# Mutating a minibinder against a Helicobacter glycosyltransferase

The target is a glycosyltransferase family 2 protein from Helicobacter.

Target sequence: MLYTPPKLYVVVPCFNEEDVITQTLNRLLHKLHTMIESTLIAPQSAIVCIDDGSSDGTWQQINQFSPPPPTCAKSKESSLSLISLKLSRNFGY

Starting binder: GKRRATAWVRIFDEKTGEYEEYEFEFDEDDVESPKDKAIPLIRSHPNLRGPGIIFLLNLHSPAAQLFLN

Here is the predicted structure of the unmutated complex.
Amino acid sequence: MLYTPPKLYVVVPCFNEEDVITQTLNRLLHKLHTMIESTLIAPQSAIVCIDDGSSDGTWQQINQFSPPPPTCAKSKESSLSLISLKLSRNFGY
Amino acid sequence: GKRRATAWVRIFDEKTGEYEEYEFEFDEDDVESPKDKAIPLIRSHPNLRGPGIIFLLNLHSPAAQLFLN
């Protein structure tokens, strides 16, 4: 019987989190890579970051994170996706 | 009157080092939370289709701190 680890989509809603979002995404990326290496989740897993209409630098931090960290994921087996979504206004949660 | 909202989306593929950007409009009344807007996007994107587990990470919850540590 062939085992296929599941895809994991980690959904991270945030609103005015400019001080913590970059650190959170770094830790989350590291955690997911570790889980991929352990065959707990599929290499095609993703982080889904949702900016719920922030007015501070949250979106800037998310966008900066999207381009810079590809070098820390040079593993040929990893193909993590980062999906960043910003809403035009705060909807609440 | 129906209220319209916009989502701006960026998708970065770690394997290719490339990303795509697009936007779409939606009715505010069709969804009740930010995660509800993300789920249809996940289901429709060619690189993300298929069964998967969705885990909601509240940044300030104790469960998030435990998971990330």
């Amino acid at each position: 019987m062939l085992y296929t680890p599941p895809k994991l989509y980690v959904v991270v809603p945030c609103f005015n989190e400019e001080d913590v979002i970059t650190q959170t995404l770094n830790r989350l990326l590291h955690k997911l890579h570790t889980m991929i290496e352990s065959t707990l989740i599929a290499p095609q897993s993703a982080i889904v970051c949702i900016d719920d209409g922030s007015s501070d630098g949250t979106w800037q931090q998310i966008n900066q994170f999207s381009p810079p960290p590809p070098t820390c994921a040079k593993s040929k087996e990893s193909s993590l996706s980062l999906i960043s979504l910003k809403l035009s206004r705060n909807f609440g949660y | 009157g129906k209220r319209r909202a916009t989502a701006w989306v960026r998708i970065f593929d770690e394997k290719t080092g490339e990303y795509e950007e697009y936007e779409f409009e939606f009715d505010e009344d069709d969804v009740e939370s930010p995660k509800d807007k993300a789920i249809p996007l996940i289901r429709s994107h060619p690189n993300l289709r298929g069964p998967g587990i969705i885990f909601l990470l509240n940044l300030h919850s104790p469960a998030a701190q435990l998971f990330l540590n």

All structures and outcomes here are computed rather than measured, and real binding may differ.

## Step 1: Ala5→Glu

Problem: Determine whether predicted binding rises after the binder mutation Ala5→Glu.

Solution: No, it stays flat. Like alanine, this first-strand glutamate rests against target Phe91, and it adds a hydrogen bond to Ser88 and a salt bridge to Arg89. The cost of shedding water may cancel those gains. The starting design remains the incumbent, the best so far, on which each step builds.

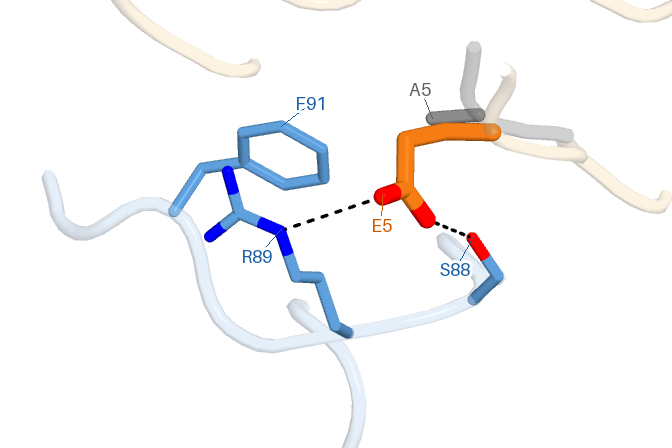
Ala5→Glu, with the old side chain gray, the new one orange, and target Ser88, Arg89 and Phe91 blue. Only one of the repeated predictions is pictured each time, with dashes for its possible hydrogen bonds; the text counts only contacts that most of the models share.

## Step 2: Val9→Ser and Phe12→Val

Problem: Good or bad for predicted binding: Val9→Ser with Phe12→Val?

Solution: Neither, so the incumbent stays. In the first strand, Ser9 loosens the contact with target Leu85, and Val12 gives up target Pro67. The backbone hydrogen bond from position 12 to target Leu82 survives, which may explain the tolerance.

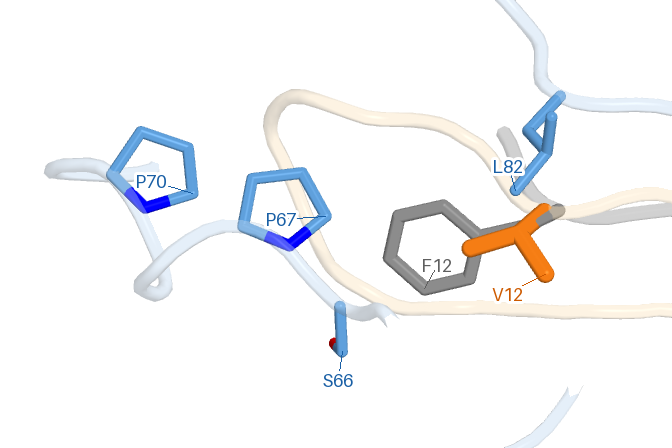
Phe12→Val beside target Ser66, Pro67 and Leu82.

## Step 3: Val9→Ile

Problem: In what direction, if any, would Val9→Ile move modelled binding?

Solution: No direction; it stays put. Both branched, nonpolar side chains lie against target Leu85, and the extra carbon apparently adds little. Valine stays.

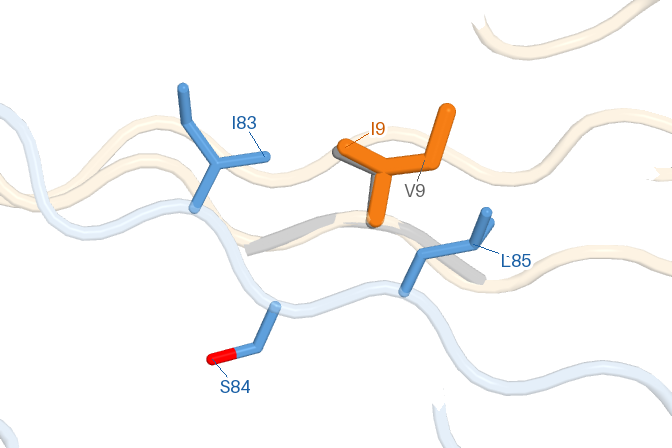
Val9→Ile near target Ile83, Ser84 and Leu85.

## Step 4: Tyr19→Ile and Ile42→Leu

Problem: Determine whether computed binding rises after Tyr19→Ile and Ile42→Leu.

Solution: Yes, it rises sharply, making this the incumbent. In the second strand, Tyr19 has no lasting target contact, while Ile19 grazes target Ser66 and Pro67. In the first helix, Leu42 meets target Tyr9 and Val48 just as isoleucine does. Binder Arg10, Phe12 and Glu14 gain contacts with target Ser66, Pro68 and Lys74, respectively. That target loop may be better seated, though neither mutation can be credited alone.

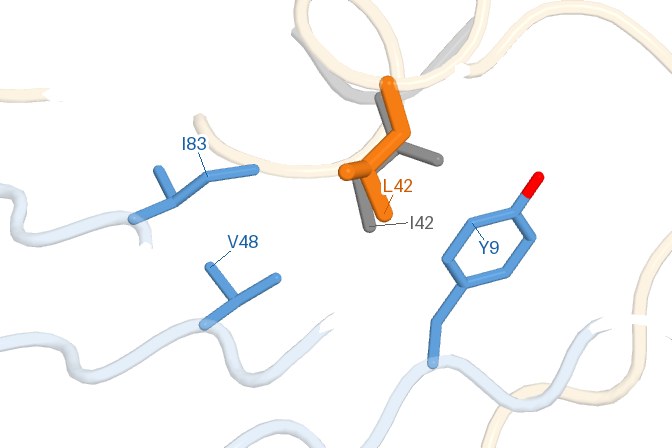
Ile42→Leu among target Tyr9, Val48 and Ile83.

## Step 5: Asp13→Arg and Gly52→Trp

Problem: Good or bad for predicted binding: Asp13→Arg with Gly52→Trp?

Solution: Bad, and both are dropped. Binder position 13 only skims target Leu80 with either charge. In a binder loop, Trp52 presses on target Lys7 and Tyr9, which glycine hardly reaches. The added contact does not explain the decline; tryptophan's bulk or the charge reversal could be responsible.

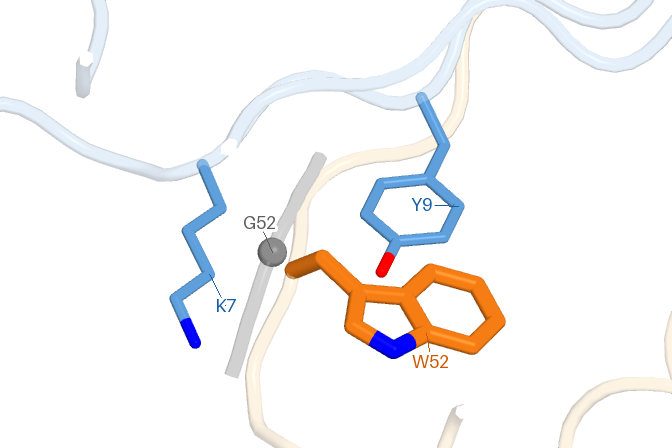
Gly52→Trp beside target Lys7 and Tyr9.

## Step 6: Phe12→Met and Leu68→Gln

Problem: Which way, if any, would Phe12→Met and Leu68→Gln move expected binding?

Solution: Steeply downward, so the incumbent holds. Met12 keeps target Pro67 and Leu82 but loses Ser66 and Pro68. In the second helix, Leu68 nestles against target Arg27 and Leu28, whereas Gln68 makes only a backbone hydrogen bond to Arg27. Since position 12 tolerates valine in step 2, losing the nonpolar leucine is the likelier cause.

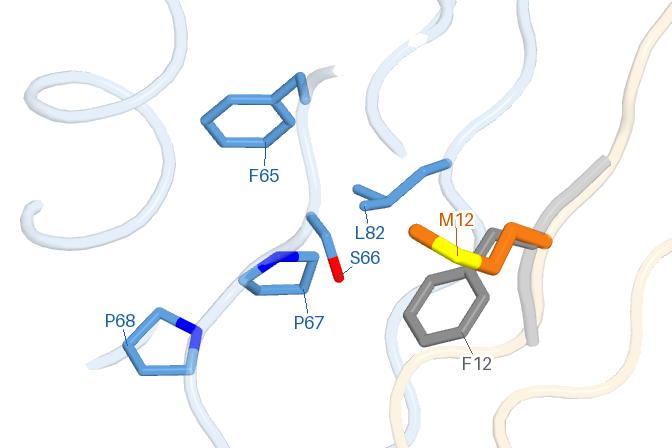
Phe12→Met with target Ser66, Pro67, Pro68 and Leu82.

## Step 7: Thr6→Val and Ala38→Ile

Problem: Determine whether predicted binding rises after Thr6→Val and Ala38→Ile.

Solution: No, it falls, and neither is kept. Val6 preserves the first strand's hydrogen bonds to target Ser88. In the first helix, Ala38 fits against target Ile50, but Ile38 finds no stable partner. Isoleucine may be too large there, although the two effects cannot be separated.

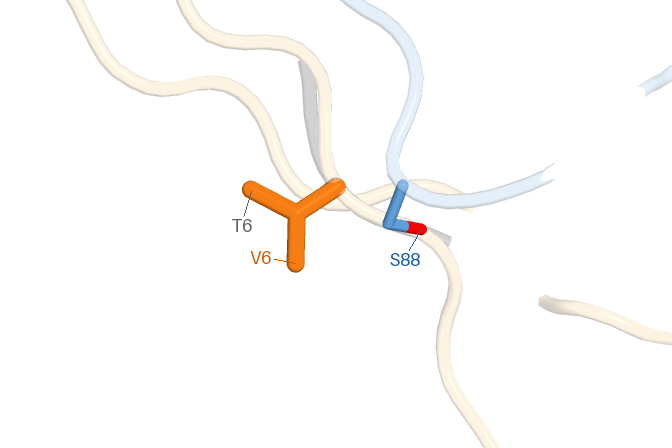
Thr6→Val next to target Ser88.

## Step 8: Leu42→Ile and Gly52→Ala

Problem: Good or bad for modelled binding: Leu42→Ile with Gly52→Ala?

Solution: Good, and both join the incumbent. Binder position 42 returns to isoleucine, still touching target Tyr9 and Val48. Ala52 turns glycine's glancing approach to target Lys7 and Tyr9 into close packing. A methyl group may fill a small gap and steady the loop, though the restored isoleucine could also contribute.

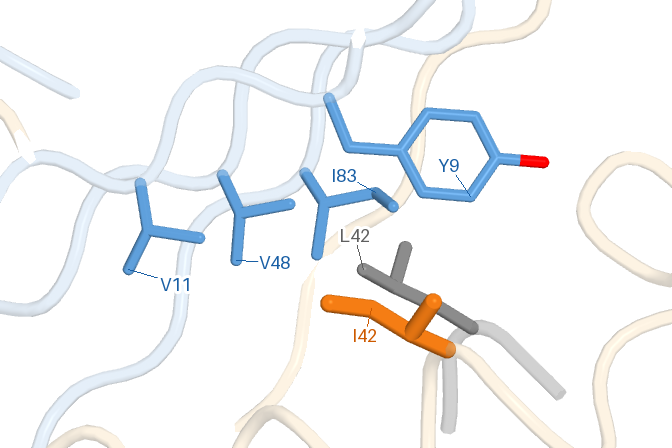
Leu42→Ile among target Tyr9, Val11, Val48 and Ile83.

## Step 9: Glu14→Phe and Leu68→Glu

Problem: In what direction, if any, would Glu14→Phe and Leu68→Glu move computed binding?

Solution: Far downward, so both are discarded. In a binder loop, Phe14 trades glutamate's hydrogen bonds to target His33 and Ser78 for nonpolar contact with Leu29 and Leu82. Glu68 loses leucine's hold on target Arg27 and Leu28. Either loss could matter, but a polar residue at 68 again accompanies a large drop.

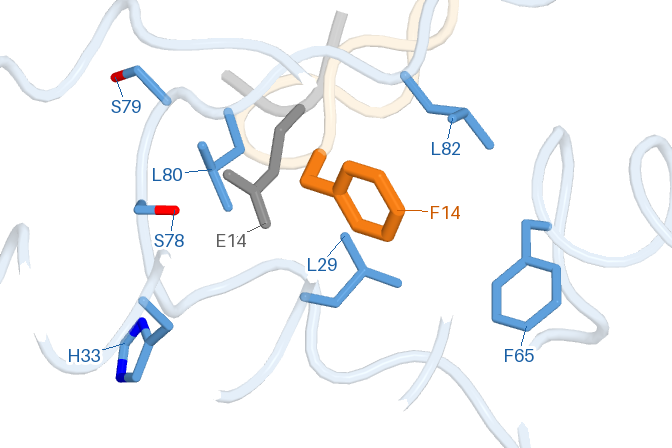
Glu14→Phe with target Leu29, His33, Ser78 and Leu80.

## Step 10: Asp13→Val and Ile54→Val

Problem: Determine whether expected binding rises after Asp13→Val and Ile54→Val.

Solution: No, it falls, and the incumbent stands. In the third strand, Ile54 leans on target Tyr9, which the shorter valine only brushes. Binder position 13 stays marginal to the interface. Both replacements of Asp13 accompany declines, however, so it may have a role that target contacts do not reveal.

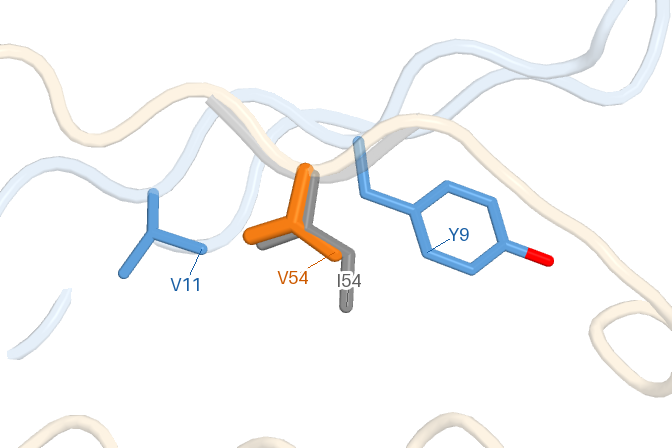
Ile54→Val near target Tyr9 and Val11.

## Step 11: Lys37→Val

Problem: Good or bad for predicted binding: Lys37→Val?

Solution: Good, and valine enters the incumbent. Both residues sit in the first helix against target Leu87, while nearby binder Pro34 now also reaches target Pro13. This lone mutation earns the credit. A compact nonpolar side chain plausibly suits a leucine neighbor better than a flexible, charged one.

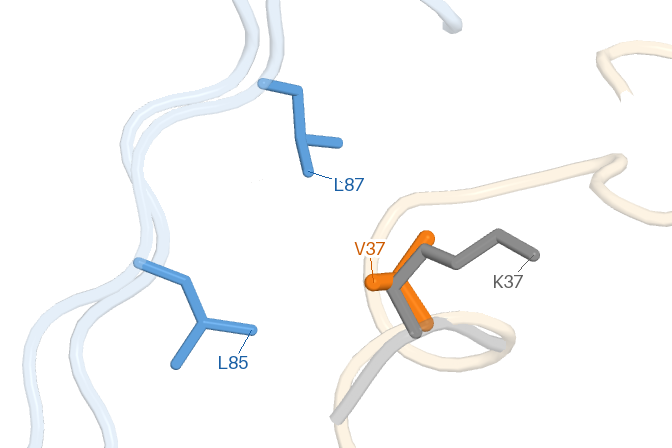
Lys37→Val beside target Leu85 and Leu87.

## Step 12: Leu41→Gln

Problem: Which way, if any, would Leu41→Gln move modelled binding?

Solution: Neither way, so leucine stays. Gln41 gives up a first-helix contact with target Leu85. Binder Ala38 picks up that same partner, perhaps compensating.

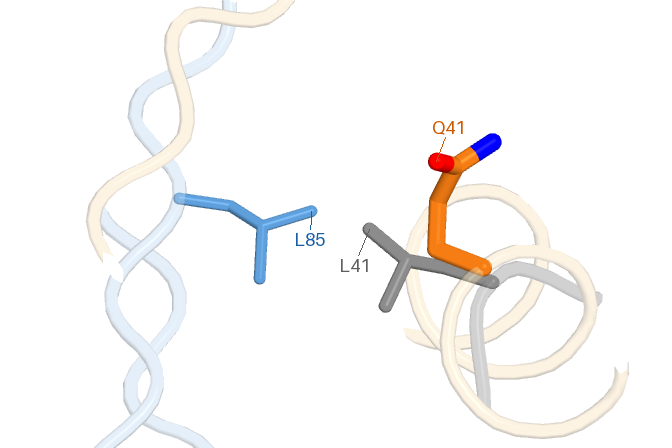
Leu41→Gln near target Leu85.

## Step 13: Leu48→Phe and Leu56→Phe

Problem: Determine whether computed binding rises after Leu48→Phe and Leu56→Phe.

Solution: No, it stays flat, and neither is adopted. In a binder loop, Phe48 keeps target Tyr9 but loses Ile83; in the third strand, Phe56 keeps target Val11 but loses Pro13. New hydrogen bonds from binder His45 to target Tyr9 and Ser81 may offset this.

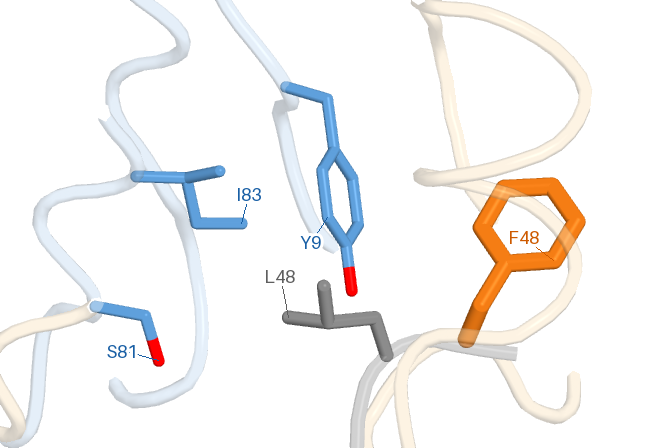
Leu48→Phe with target Tyr9, Ser81 and Ile83.

## Step 14: Trp8→Thr and Ile53→Pro

Problem: Good or bad for expected binding: Trp8→Thr with Ile53→Pro?

Solution: Bad, so the incumbent remains. Thr8 keeps the backbone bond to target Lys86 but lacks tryptophan's packing on Lys86 and Ser88. Pro53 loses isoleucine's contacts with target Pro6 and Leu8 and its backbone bond to Lys7. Proline has no amide hydrogen to donate, so it probably disrupts the third strand's pairing with the target.

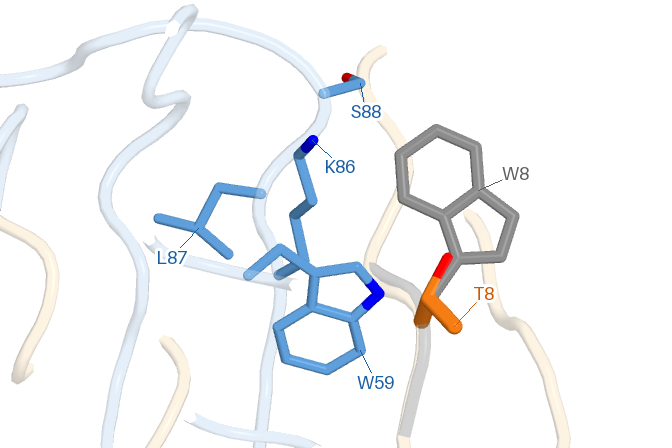
Trp8→Thr near target Trp59, Lys86 and Ser88.

## Step 15: Trp8→Thr and Ile19→Val

Problem: In what direction, if any, would Trp8→Thr and Ile19→Val move predicted binding?

Solution: None; it stays put, as does the incumbent. Thr8 again retains only the backbone bond to target Lys86, and Val19, like isoleucine, grazes target Pro67. Tolerance of Thr8 here points to proline as the trouble in step 14.

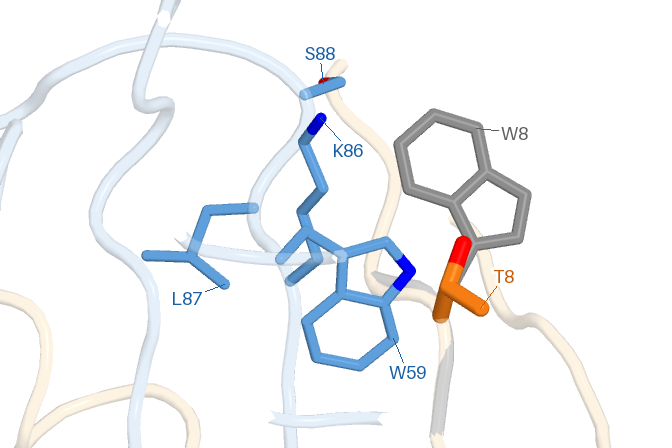
Trp8→Thr alongside target Lys86, Leu87 and Ser88.

## Step 16: Phe26→Tyr

Problem: Determine whether modelled binding rises after Phe26→Tyr.

Solution: No, it stays level, so phenylalanine remains. In the second strand, Tyr26 keeps target Phe91, loses Leu87 and hydrogen-bonds to Ser88. Binder Thr6 meanwhile loses its bonds to that serine, so the new bonds seem merely to replace old ones.

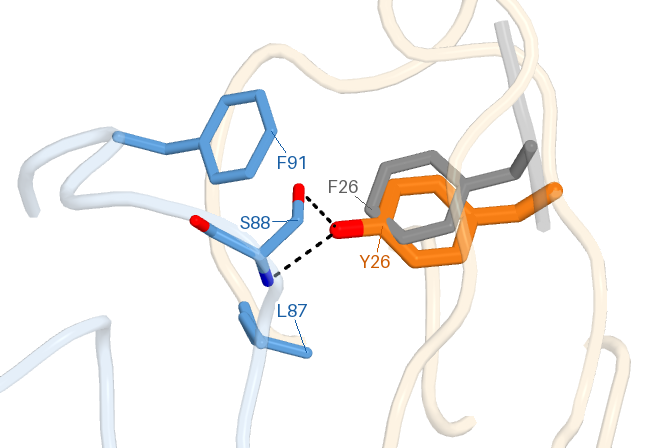
Phe26→Tyr among target Leu87, Ser88 and Phe91.

## Step 17: Ala5→Ser and Ala52→Val

Problem: Good or bad for computed binding: Ala5→Ser with Ala52→Val?

Solution: Bad, and both alanines stay. Ser5 exchanges contact with target Phe91 for a hydrogen bond to Ser88. Val52 keeps target Tyr9 but loses Lys7, while binder Leu48 loses its bond to target Tyr9 and contact with Ile83. Valine may crowd the loop, consistent with the tryptophan result, though serine could share the blame.

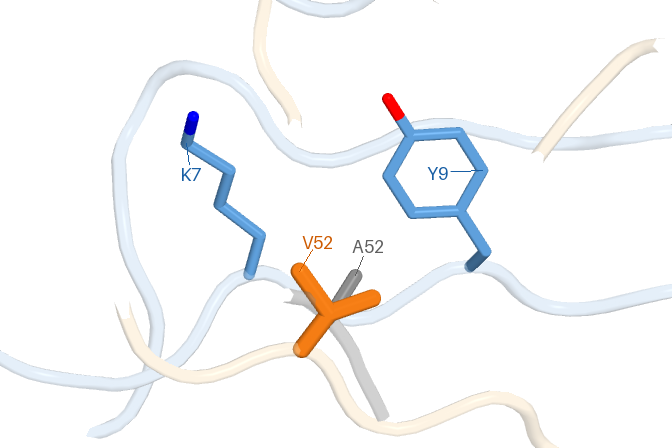
Ala52→Val beside target Lys7 and Tyr9.

## Step 18: Thr6→Tyr and Arg10→Thr

Problem: Which way, if any, would Thr6→Tyr and Arg10→Thr move expected binding?

Solution: Neither way, and the incumbent holds. Tyr6 adds packing against target Ser88. Thr10 loses arginine's contacts with target Ser66 but hydrogen-bonds to Asn63. Backbone pairing with target Ser88 and Ser84 persists, and probably matters more than these side chains.

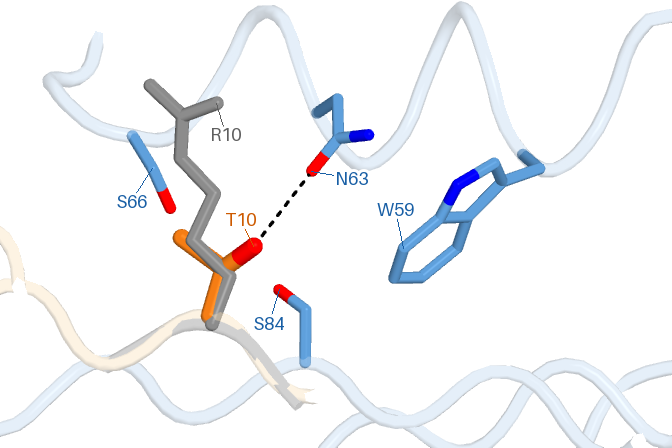
Arg10→Thr with target Asn63, Ser66 and Ser84.

## Step 19: Phe12→Met and Glu28→Ser

Problem: Determine whether predicted binding rises after Phe12→Met and Glu28→Ser.

Solution: No, it stays flat, and neither is kept. In a binder loop, Ser28 replaces the salt bridge to target Arg89 with a hydrogen bond. Met12 again loses target Ser66 and Pro68, with no evident cost, further implicating Leu68→Gln in step 6.

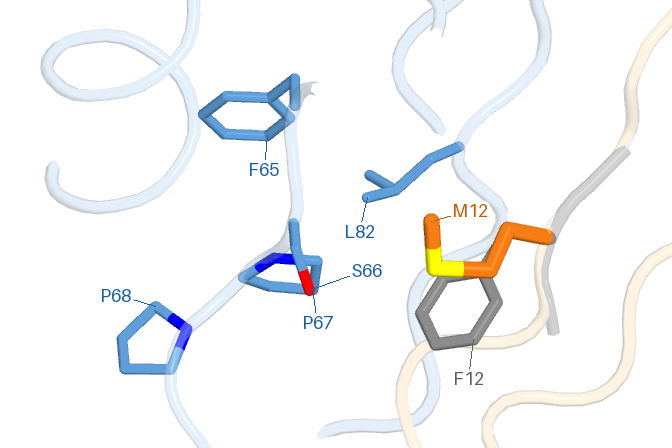
Phe12→Met near target Ser66, Pro67, Pro68 and Leu82.

## The final design and the target's preferences

The best design carries Tyr19→Ile, Lys37→Val and Gly52→Ala, and is predicted to bind far better than the start.

Final binder: GKRRATAWVRIFDEKTGEIEEYEFEFDEDDVESPKDVAIPLIRSHPNLRGPAIIFLLNLHSPAAQLFLN

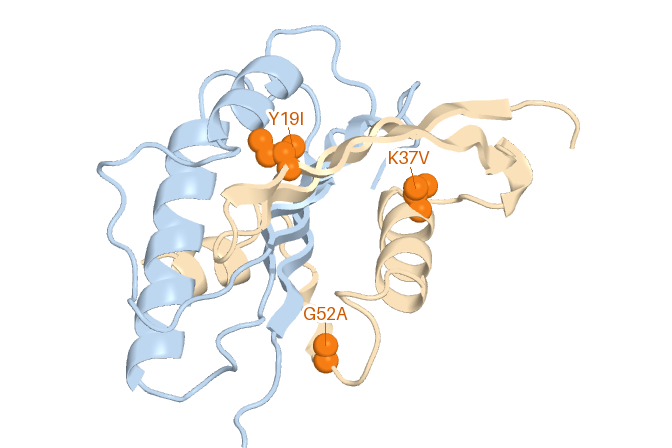
The final complex, with the target pale blue, the binder pale orange and side chains differing from the start as orange spheres.

The predictions favor a binder whose first and third strands pair, backbone to backbone, with target Leu82 to Ser88 and Lys7 to Val11. Many first-strand side chains can vary, whereas the third strand appears to prefer isoleucine at 53 and 54.

Around these strands, they favor nonpolar side chains of fitting size. The clearest case is binder Val37 against target Leu87. Paired mutations also suggest leucine at 68 against target Arg27 and Leu28, alanine at 52 against target Lys7 and Tyr9, alanine at 38 against target Ile50, and isoleucine or valine at 19 near target Pro67. Binder Asp13 and the hydrogen-bonding Glu14 look worth keeping.

The predictions argue against polar residues at binder position 68, proline at 53 and extra bulk at 38 or 52. Added hydrogen bonds or salt bridges around target Ser88 and Arg89 bring no predicted gain.